Scientist: The target is an alkylhydroperoxidase AhpD family core domain-containing protein from Gammaproteobacteria: MSTTYASTIPHLELSDLNDNLPGVQDALREMGKAVTDTGFDKQLIELVKVRVSQINGCAYCAQLHLNIARQLGVSQARLDLLAVWRETSRRYSRRERVALGWAEALTDLAHRSIAADVYTDATEEFTETELMALTVAIANINAWNRICGPLHFSPPEPTS

The starting design is a 75-residue minibinder: QTPEEELEEIIEELAELLQSEDGKEEALRIIKERAKSVTDKDLKDKFYYLLMVVDFIDGGNPENAKRLLSIVRSQ

Backbone model:
């Protein structure tokens, strides 16, 4: 397989984002703070952020949120099989499965509408405030993924 | 002073500030100031990464701060 892609493509980094467009990281962090301030389950949010980052192919975001999820106490078993969560549904609560389904549907909006049962499940499982927080968190990680992934930000090192 | 020593110094200062609920805003201010002034690109990237991590730290919870700041030390 060719190595030309990795060795010849310029990489940008988080410092380049801040140097060129000061304030963007802060704006996206404030969006995340609004979610956190609702008291939404932090472990579930990180699980969702890892899953969305896998779908969008953002190595920086996937590793960042894996590091955070581990320190927040998300078990290795739940993280290792996250990409195939539908096949291993017994490892996830109904609440987690509904959130993951919602995250996947919102991440693919360009190609499909939200199925009525996906929306109904989300409204049954989450209060209005919780669903809004979850939805904003998904939008937030999608924005980060579109910056950090395509611009090839170097992923942080994994933590144990 | 090496970049690693500079980073560790700031992490220790942040751990102290984050022992109180009121210290988080000051911690964030310090990180942003240091990130703007640092010329070493790797260290600058680590300060901006630290900014991402501090959002997950609850002021007044030393164990939470210790666990999450360790993410930055491993970089």
């Amino acid at each position: 397989m060719s190595t030309t892609y990795a060795s010849t493509i310029p990489h940008l980094e988080l410092s380049d984002l801040n140097d060129n467009l000061p304030g963007v990281q802060d704006a996206l962090r404030e969006m995340g703070k609004a979610v956190t301030d609702t008291g939404f389950d932090k472990q579930l949010i990180e699980l969702v952020k890892v899953r969305v980052s896998q779908i969008n192919g953002c190595a920086y975001c996937a590793q960042l949120h894996l590091n955070i999820a581990r320190q927040l106490g998300v078990s290795q078993a739940r993280l290792d099989l996250l990409a195939v969560w539908r096949e291993t549904s017994r490892r996830y609560s109904r609440r987690e499965r509904v959130a993951l389904g919602w995250a996947e549907a919102l991440t693919d909006l360009a190609h499909r509408s939200i199925a009525a049962d996906v929306y109904t499940d989300a409204t049954e499982e989450f209060t209005e405030t919780e669903l809004m927080a979850l939805t904003v968190a998904i939008a937030n990680i999608n924005a980060w993924n579109r910056i950090c992934g395509p611009l090839h930000f170097s992923p942080p090192e994994p933590t144990s | 002073q090496t970049p690693e020593e500079e980073l560790e110094e700031i992490i220790e200062e942040l751990a102290e500030l984050l022992q109180s609920e009121d210290g988080k805003e000051e911690a964030l201010r310090i990180i942003k100031e240091r990130a703007k002034s640092v010329t070493d690109k790797d260290l600058k990237d680590k300060f901006y990464y630290l900014l991402m991590v501090v959002d997950f730290i609850d002021g007044g919870n030393p164990e939470n701060a210790k666990r999450l700041l360790s993410i930055v030390r491993s970089q």

Where do they meet?

Colleague: Binder helix 3 runs from target E13, S15 and D16 across a hydrophobic patch that includes L14, L64, I68 and W144. Helix 2 faces target D26 and R29, while helix 4 and the tail reach target N67, Q71 and the loop from P156 to S160. All structures and outcomes here are computed predictions, untested by experiment.

Scientist: What do the binder mutations L28Y and S74Q do? L28 in helix 2 grazes target R29, and S74 in helix 4 just reaches target E157, P158 and T159.

Colleague: Computed binding goes up, and this mutant becomes the running best. Y28 still only brushes R29, but Q74 rests against target T159 and hydrogen-bonds to the S160 backbone. Glutamine's longer reach may help, though the two mutations are not separated.

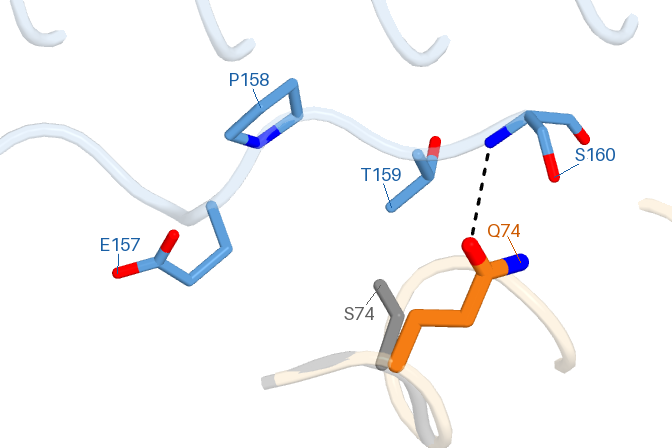
S74Q beside target E157, P158, T159 and S160, with the old side chain gray, the new one orange and target residues blue. Here and below, any dashes link polar atoms that lie close in one sampled model; the text follows the consensus of the predictions, so the two can differ.

Scientist: How about K41P with I71V? K41 in helix 3 touches target E13, hydrogen-bonds to S15 and forms a salt bridge with D16. I71 in helix 4 lies against target N67, I68 and Q71.

Colleague: That is a large predicted loss, so neither is kept. The binder cannot be placed reliably, leaving its contacts unknown. Proline removes a positive charge and may distort the helix, while valine may be too short.

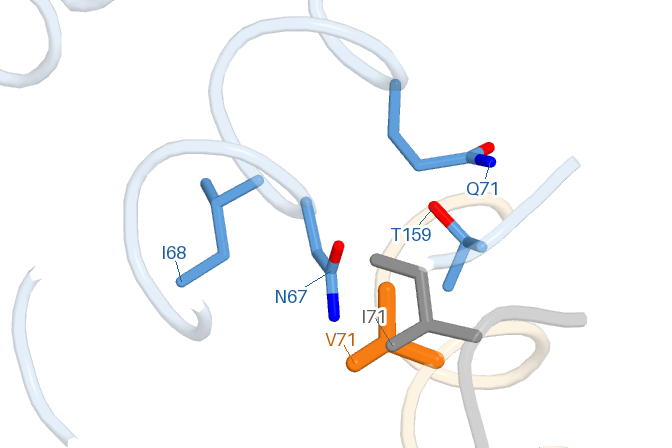
I71V with target N67, I68, Q71 and T159.

Scientist: And R67M with I71H? R67, also in helix 4, hydrogen-bonds to the backbone of target Q71, beside I71's contacts with N67, I68 and Q71.

Colleague: The mutant scores far below the running best and is dropped. M67 touches Q71 without the hydrogen bond, and H71 lies against target T159 instead of its old partners. Binder Y49 also loses its bond to target N67, suggesting the disturbance spreads beyond helix 4.

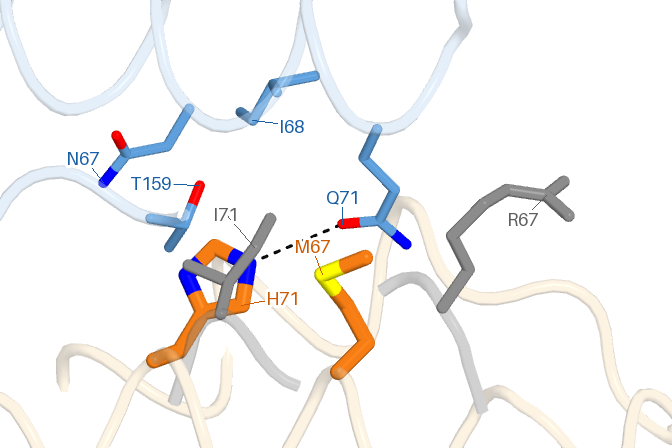
I71H and R67M with target N67, I68, Q71 and T159.

Scientist: What of the loop mutations D58E and Q75H? D58 pairs with target K42, while Q75 contacts target P156 and E157 and bonds to the E157 backbone.

Colleague: Computed binding goes down sharply, and the running best stands. E58 keeps the salt bridge, but H75 finds no lasting partner, and binder Q74 loses its bond to target S160. A loosened tail is the likelier cause.

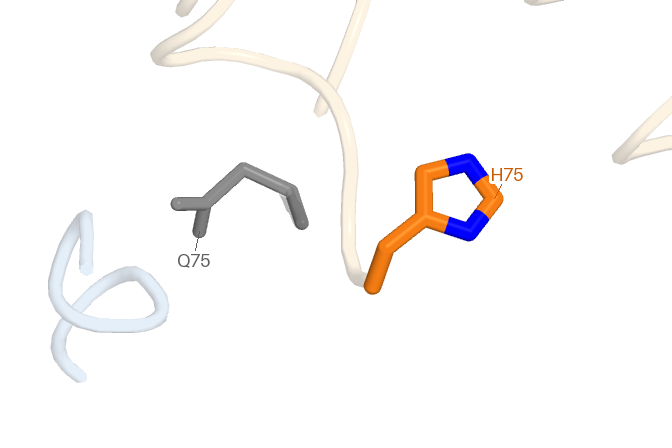
Q75H, with the old binder laid onto the new pose and no target residue near enough to draw.

Scientist: Suppose helix 3 takes Y49S and F56Y. Y49 touches target L64 and P156 and hydrogen-bonds to N67, and F56 sits against target E46 and I68.

Colleague: The pair is predicted to impair binding and is set aside. S49 bonds to target Y60, and Y56 to target E46 and K49, but binder R67 and Q74 lose their bonds to the target backbone. The new hydrogen bonds apparently cannot repay those losses and the missing ring at 49.

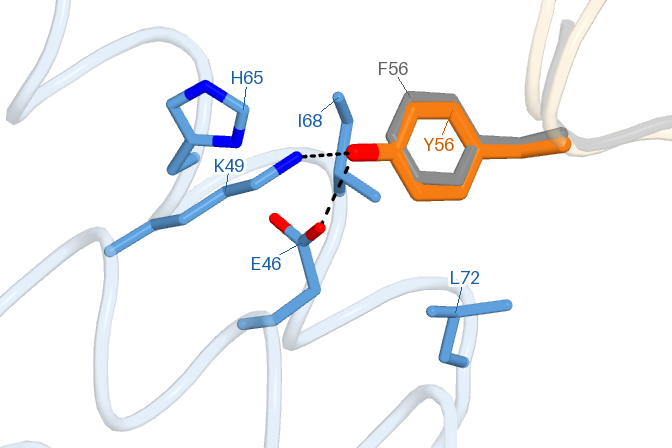
F56Y among target E46, K49, H65, I68 and L72.

Scientist: What happens with Y48K and Q75N? Y48 in helix 3 covers target L14, S15 and N18 and has a backbone hydrogen bond with Q25. Q75 holds target P156 and E157.

Colleague: They are predicted to diminish binding greatly, and both are discarded. No dependable pose emerges, so I can only infer that lysine replaces the broad ring poorly and that asparagine may fall short of the target loop.

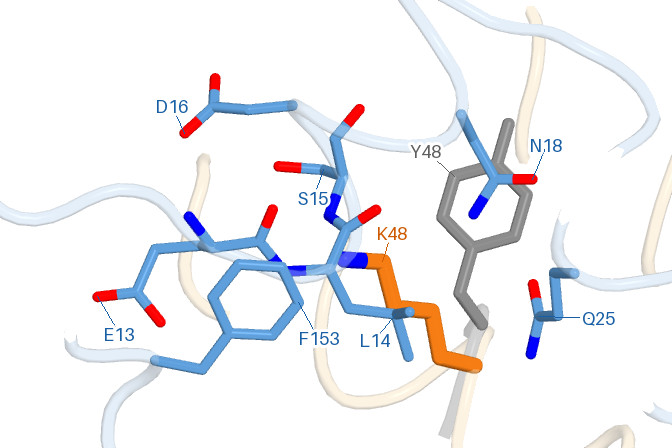
Y48K, laid onto the earlier design's pose, with target E13, L14, S15, D16, N18, Q25 and F153.

Scientist: And E4A with M52F? E4 in helix 1 has no regular target contact, while M52 in helix 3 meets target Q25, R29, L64 and W144.

Colleague: This is a predicted gain, and both join the running best. F52 nestles among target L14, Q25, L64 and W144, where a rigid ring plausibly fills the largely hydrophobic space better. Binder E25 gains salt bridges to target R29 and K33, and binder Y28 bonds to target D26, though the D58 bridge to target K42 goes. A4 stays out of contact, but an indirect contribution remains possible.

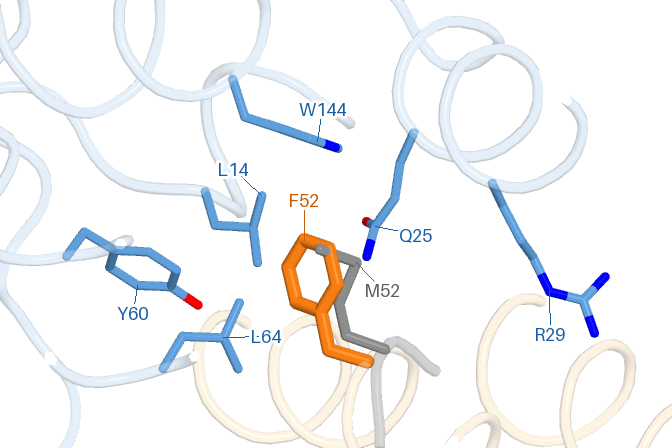
M52F among target L14, Q25, R29, Y60, L64 and W144.

Scientist: How do Y48F and Y49H fare? The first tyrosine contacts target L14, S15, N18 and Q25, the second target L64, N67 and P156.

Colleague: They score below the running best, so the tyrosines stay. F48 preserves the old contacts. H49 keeps its packing but hydrogen-bonds to target Y60 rather than N67, and binder Q74 and Q75 lose their bonds to the target loop. That points toward position 49 without clearing Y48F.

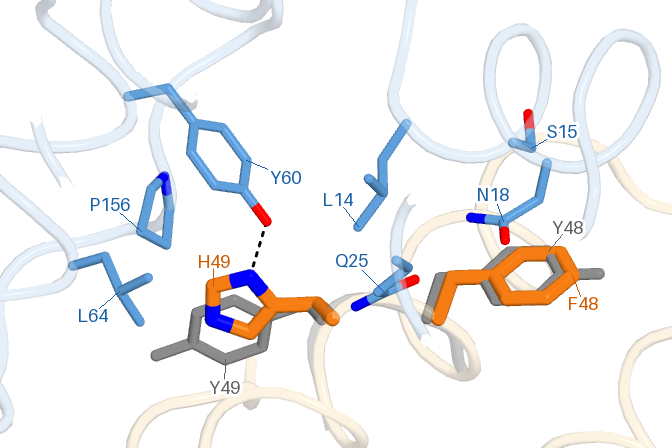
Y48F and Y49H with target L14, S15, N18, Q25, Y60, L64 and P156.

Scientist: What about D45N and L68F? D45 in helix 3 hydrogen-bonds to the side chain and backbone of target S15 and touches the similarly charged E13. L68 in helix 4 currently has no stable target contact.

Colleague: They are predicted to boost binding, and both carry forward. N45 keeps the S15 bonds without a negative charge beside E13, and F68 reaches target Q71 and L72. Relieved repulsion, added packing or both could explain it, even though binder K41 loses its bond to S15.

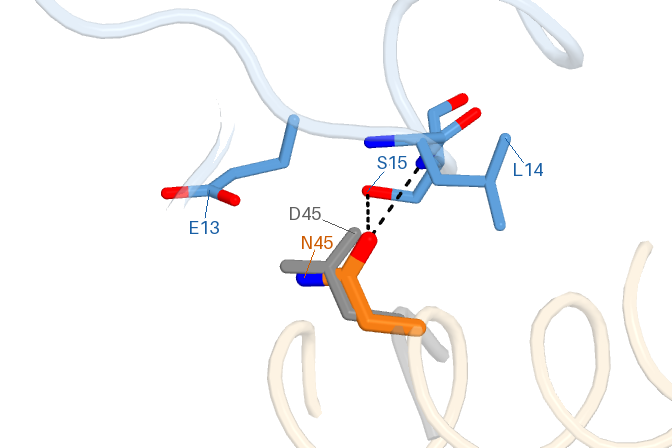
D45N beside target E13, L14 and S15.

Scientist: And K66E with V72G? Both sit in helix 4, with no persistent target contact.

Colleague: Computed binding is about unchanged, and the running best keeps K66 and V72. Neither new residue engages the target, which probably explains why a charge reversal and a glycine are tolerated.

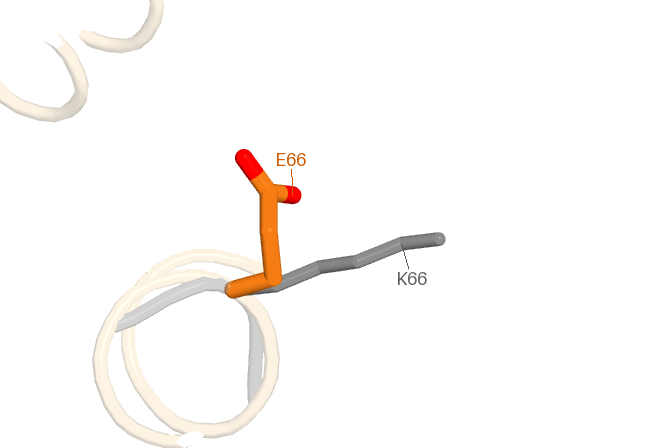
K66E, with no target residue close enough to draw.

Scientist: What do K32Q and K44H do? K32 in helix 2 forms a salt bridge with target D26 and bonds to the P22 backbone. K44 in helix 3 touches target S15 and pairs with D19.

Colleague: Computed binding goes down steeply, so both lysines remain. Q32 hydrogen-bonds to D26 and H44 still touches S15, but both salt bridges vanish. This acidic stretch of the target seems to favor a full positive charge.

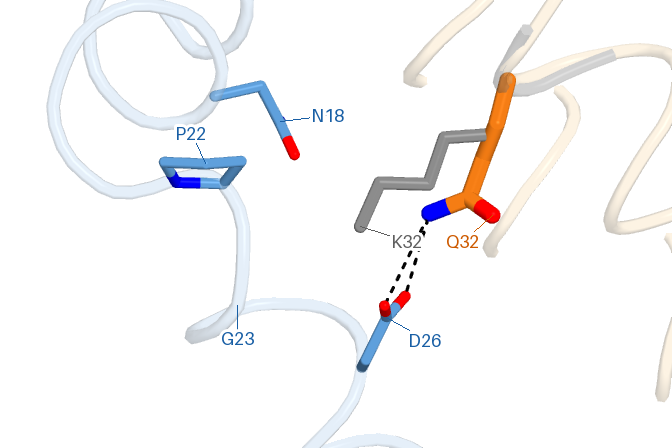
K32Q with target N18, P22, G23 and D26.

Scientist: Consider N45L and R67T. N45 touches target E13 and bonds to S15, and R67 bonds to the backbone of target Q71.

Colleague: The predicted loss is large, and the mutant is dropped. L45 merely skims E13, as T67 does Q71. Binder K41 also loses its bridge to target D16. Leucine's side chain cannot hydrogen-bond, which may unsettle this end of helix 3, although the lost R67 bond could matter too.

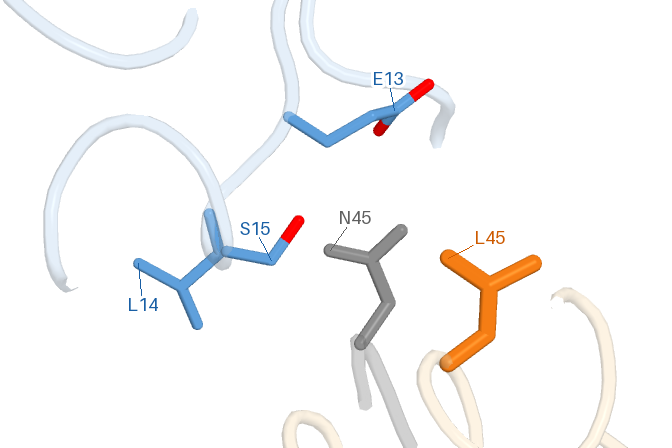
N45L beside target E13, L14 and S15.

Scientist: What if N45R comes with F56W? N45 has those E13 and S15 contacts, and F56 now lies against target E46, I68 and L72.

Colleague: That scores far below the running best and is not kept. W56 retains its partners and adds target K42, but R45 makes no lasting contact, and binder K41 lets go of target E13 and D16. Position 45 appears to need a short hydrogen-bonding side chain more than a charge opposite to E13.

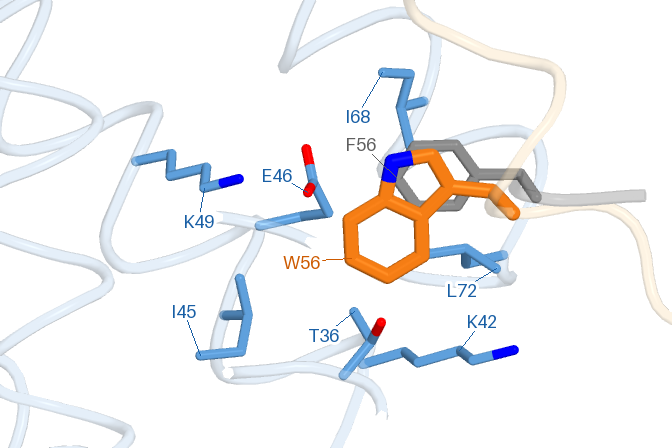
F56W among target T36, K42, I45, E46, K49, I68 and L72.

Scientist: How about Y28W and R67I? Y28 now bonds to target D26 and leans on R29, while R67 holds the target's Q71 backbone.

Colleague: Together they are predicted to diminish binding, leaving the running best as it is. W28 keeps both contacts and adds target Q25. I67 touches Q71 without bonding, and binder I71 slips off target I68, so helix 4 is the more probable source of the loss.

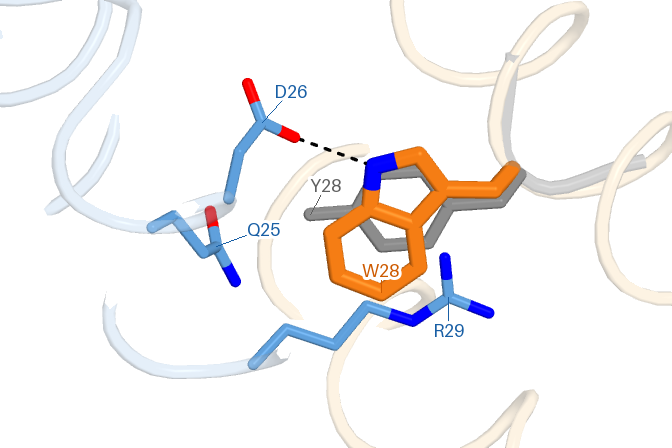
Y28W with target Q25, D26 and R29.

Scientist: And F56D with Q75N? F56 covers target E46, I68 and L72, and Q75 contacts target P156 and E157.

Colleague: Computed binding goes down, and neither is adopted. D56 still touches I68 but puts a negative charge near E46, while N75 disengages. Binder F68 and I71 also lose packing. Repulsion and a released tail may both contribute.

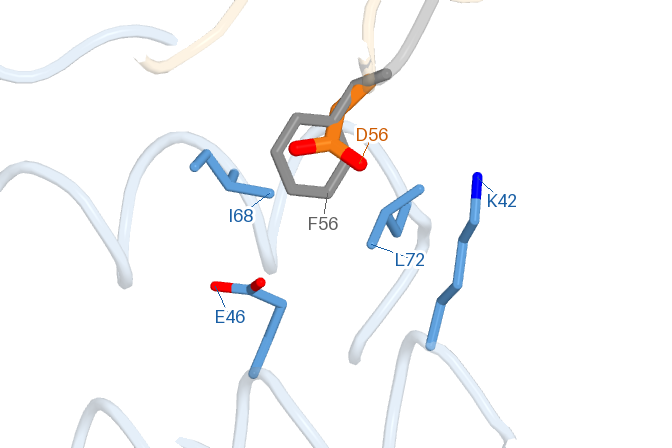
F56D with target K42, E46, I68 and L72.

Scientist: What comes of F52L and F68I? In the running best, F52 sits among target L14, Y60, L64 and W144, and F68 against target Q71 and L72.

Colleague: A large predicted loss, so both phenylalanines stay. The binder's placement is too uncertain to read contacts from. Smaller aliphatic side chains may underfill these sites, but either mutation could be responsible.

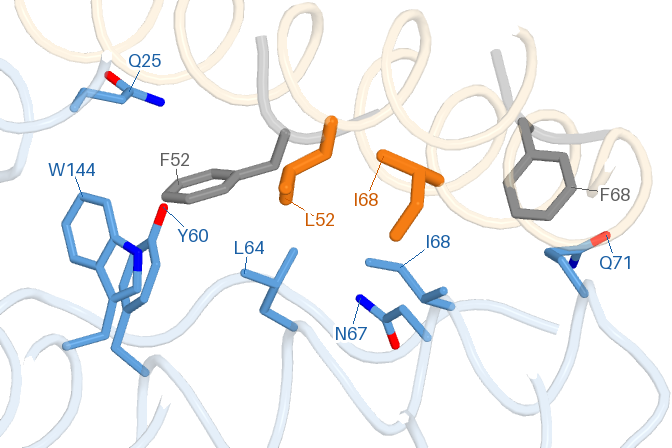
F52L and F68I, laid onto the earlier design's pose, with target Q25, Y60, L64, N67, I68, Q71 and W144.

Scientist: What about K41I and F68R? K41 touches target E13 and pairs with D16, and F68 rests on target Q71 and L72.

Colleague: The mutant scores below the running best and is set aside. I41 hardly reaches target S15, R68 only grazes Q71, and binder I71 loses target N67 and I68. The likely costs are a salt bridge at one site and hydrophobic packing at the other.

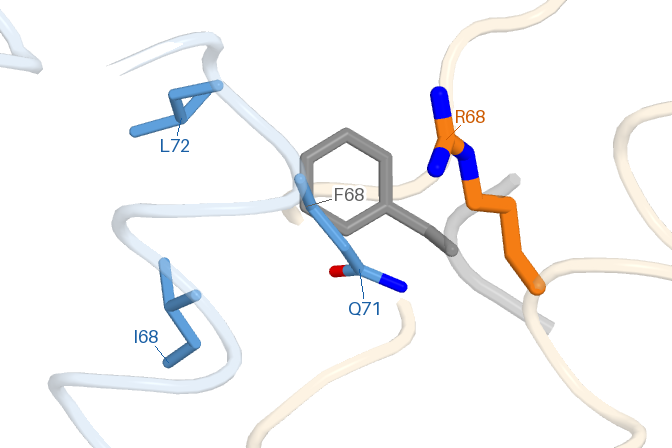
F68R with target I68, Q71 and L72.

Scientist: And D55Y with I71Q? D55 in helix 3 forms a salt bridge with target R29, and I71 fits against target N67, I68 and Q71.

Colleague: They are predicted to impair binding severely, and neither is retained. Y55 lies against R29 and hydrogen-bonds to it, but the charge pairing is gone. Binder Q71 turns to target T159 and the S160 backbone. Those contacts seem poor substitutes for the salt bridge and isoleucine's packing.

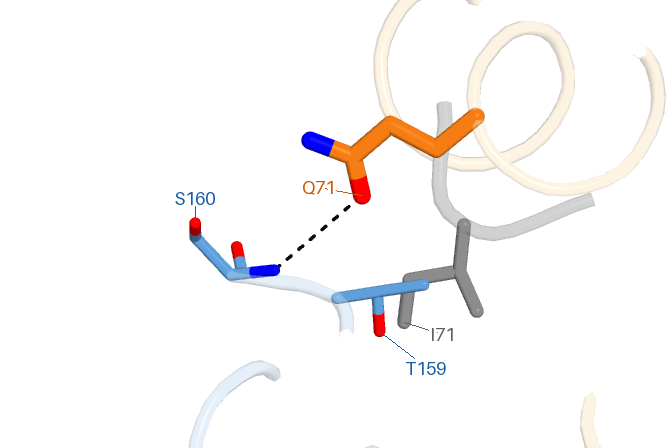
I71Q near target T159 and S160, with the old binder laid onto the new pose.

Scientist: Which design is best overall?

Colleague: The one carrying E4A, L28Y, D45N, M52F, L68F and S74Q. It scores far above the start, and its interface is predicted with confidence. Its sequence is: QTPAEELEEIIEELAELLQSEDGKEEAYRIIKERAKSVTDKDLKNKFYYLLFVVDFIDGGNPENAKRFLSIVRQQ

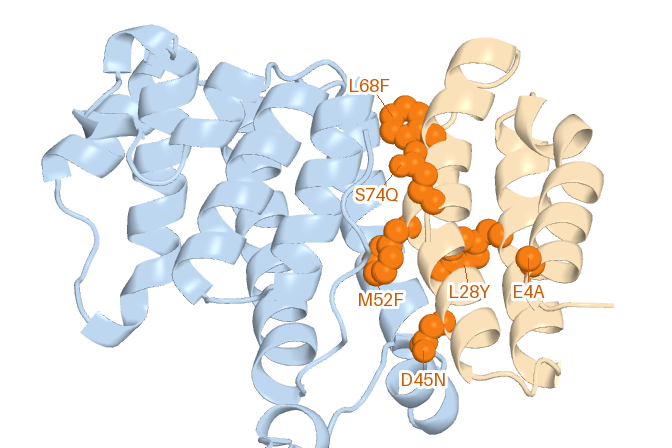
The whole final complex, with the target pale blue, the binder pale orange and side chains that differ from the start as orange spheres.

Scientist: So what does this target want from a binder?

Colleague: The mutations come in pairs, so single-position preferences are inferences. The predictions favor an aromatic face on helix 3: Y48 over target L14 and S15, Y49 by target L64 and N67, F52 against target L64 and W144, and F56 on target I68 and L72. Binder F68 and I71 extend that packing around target Q71.

Around this core, they favor lysines at 32, 41 and 44 facing target D26, D16 and D19, and acidic residues at 25 and 55 facing target R29. They also favor a short, neutral amide at 45 for target S15, Y28 for target D26, and long hydrogen-bonding side chains that reach the target backbone, namely R67, Q74 and Q75.

They weigh against shrinking or charging the aromatic core, replacing I71, removing the lysine salt bridges, putting leucine or arginine at 45, and giving up the hydrogen bonds at 67 and 75.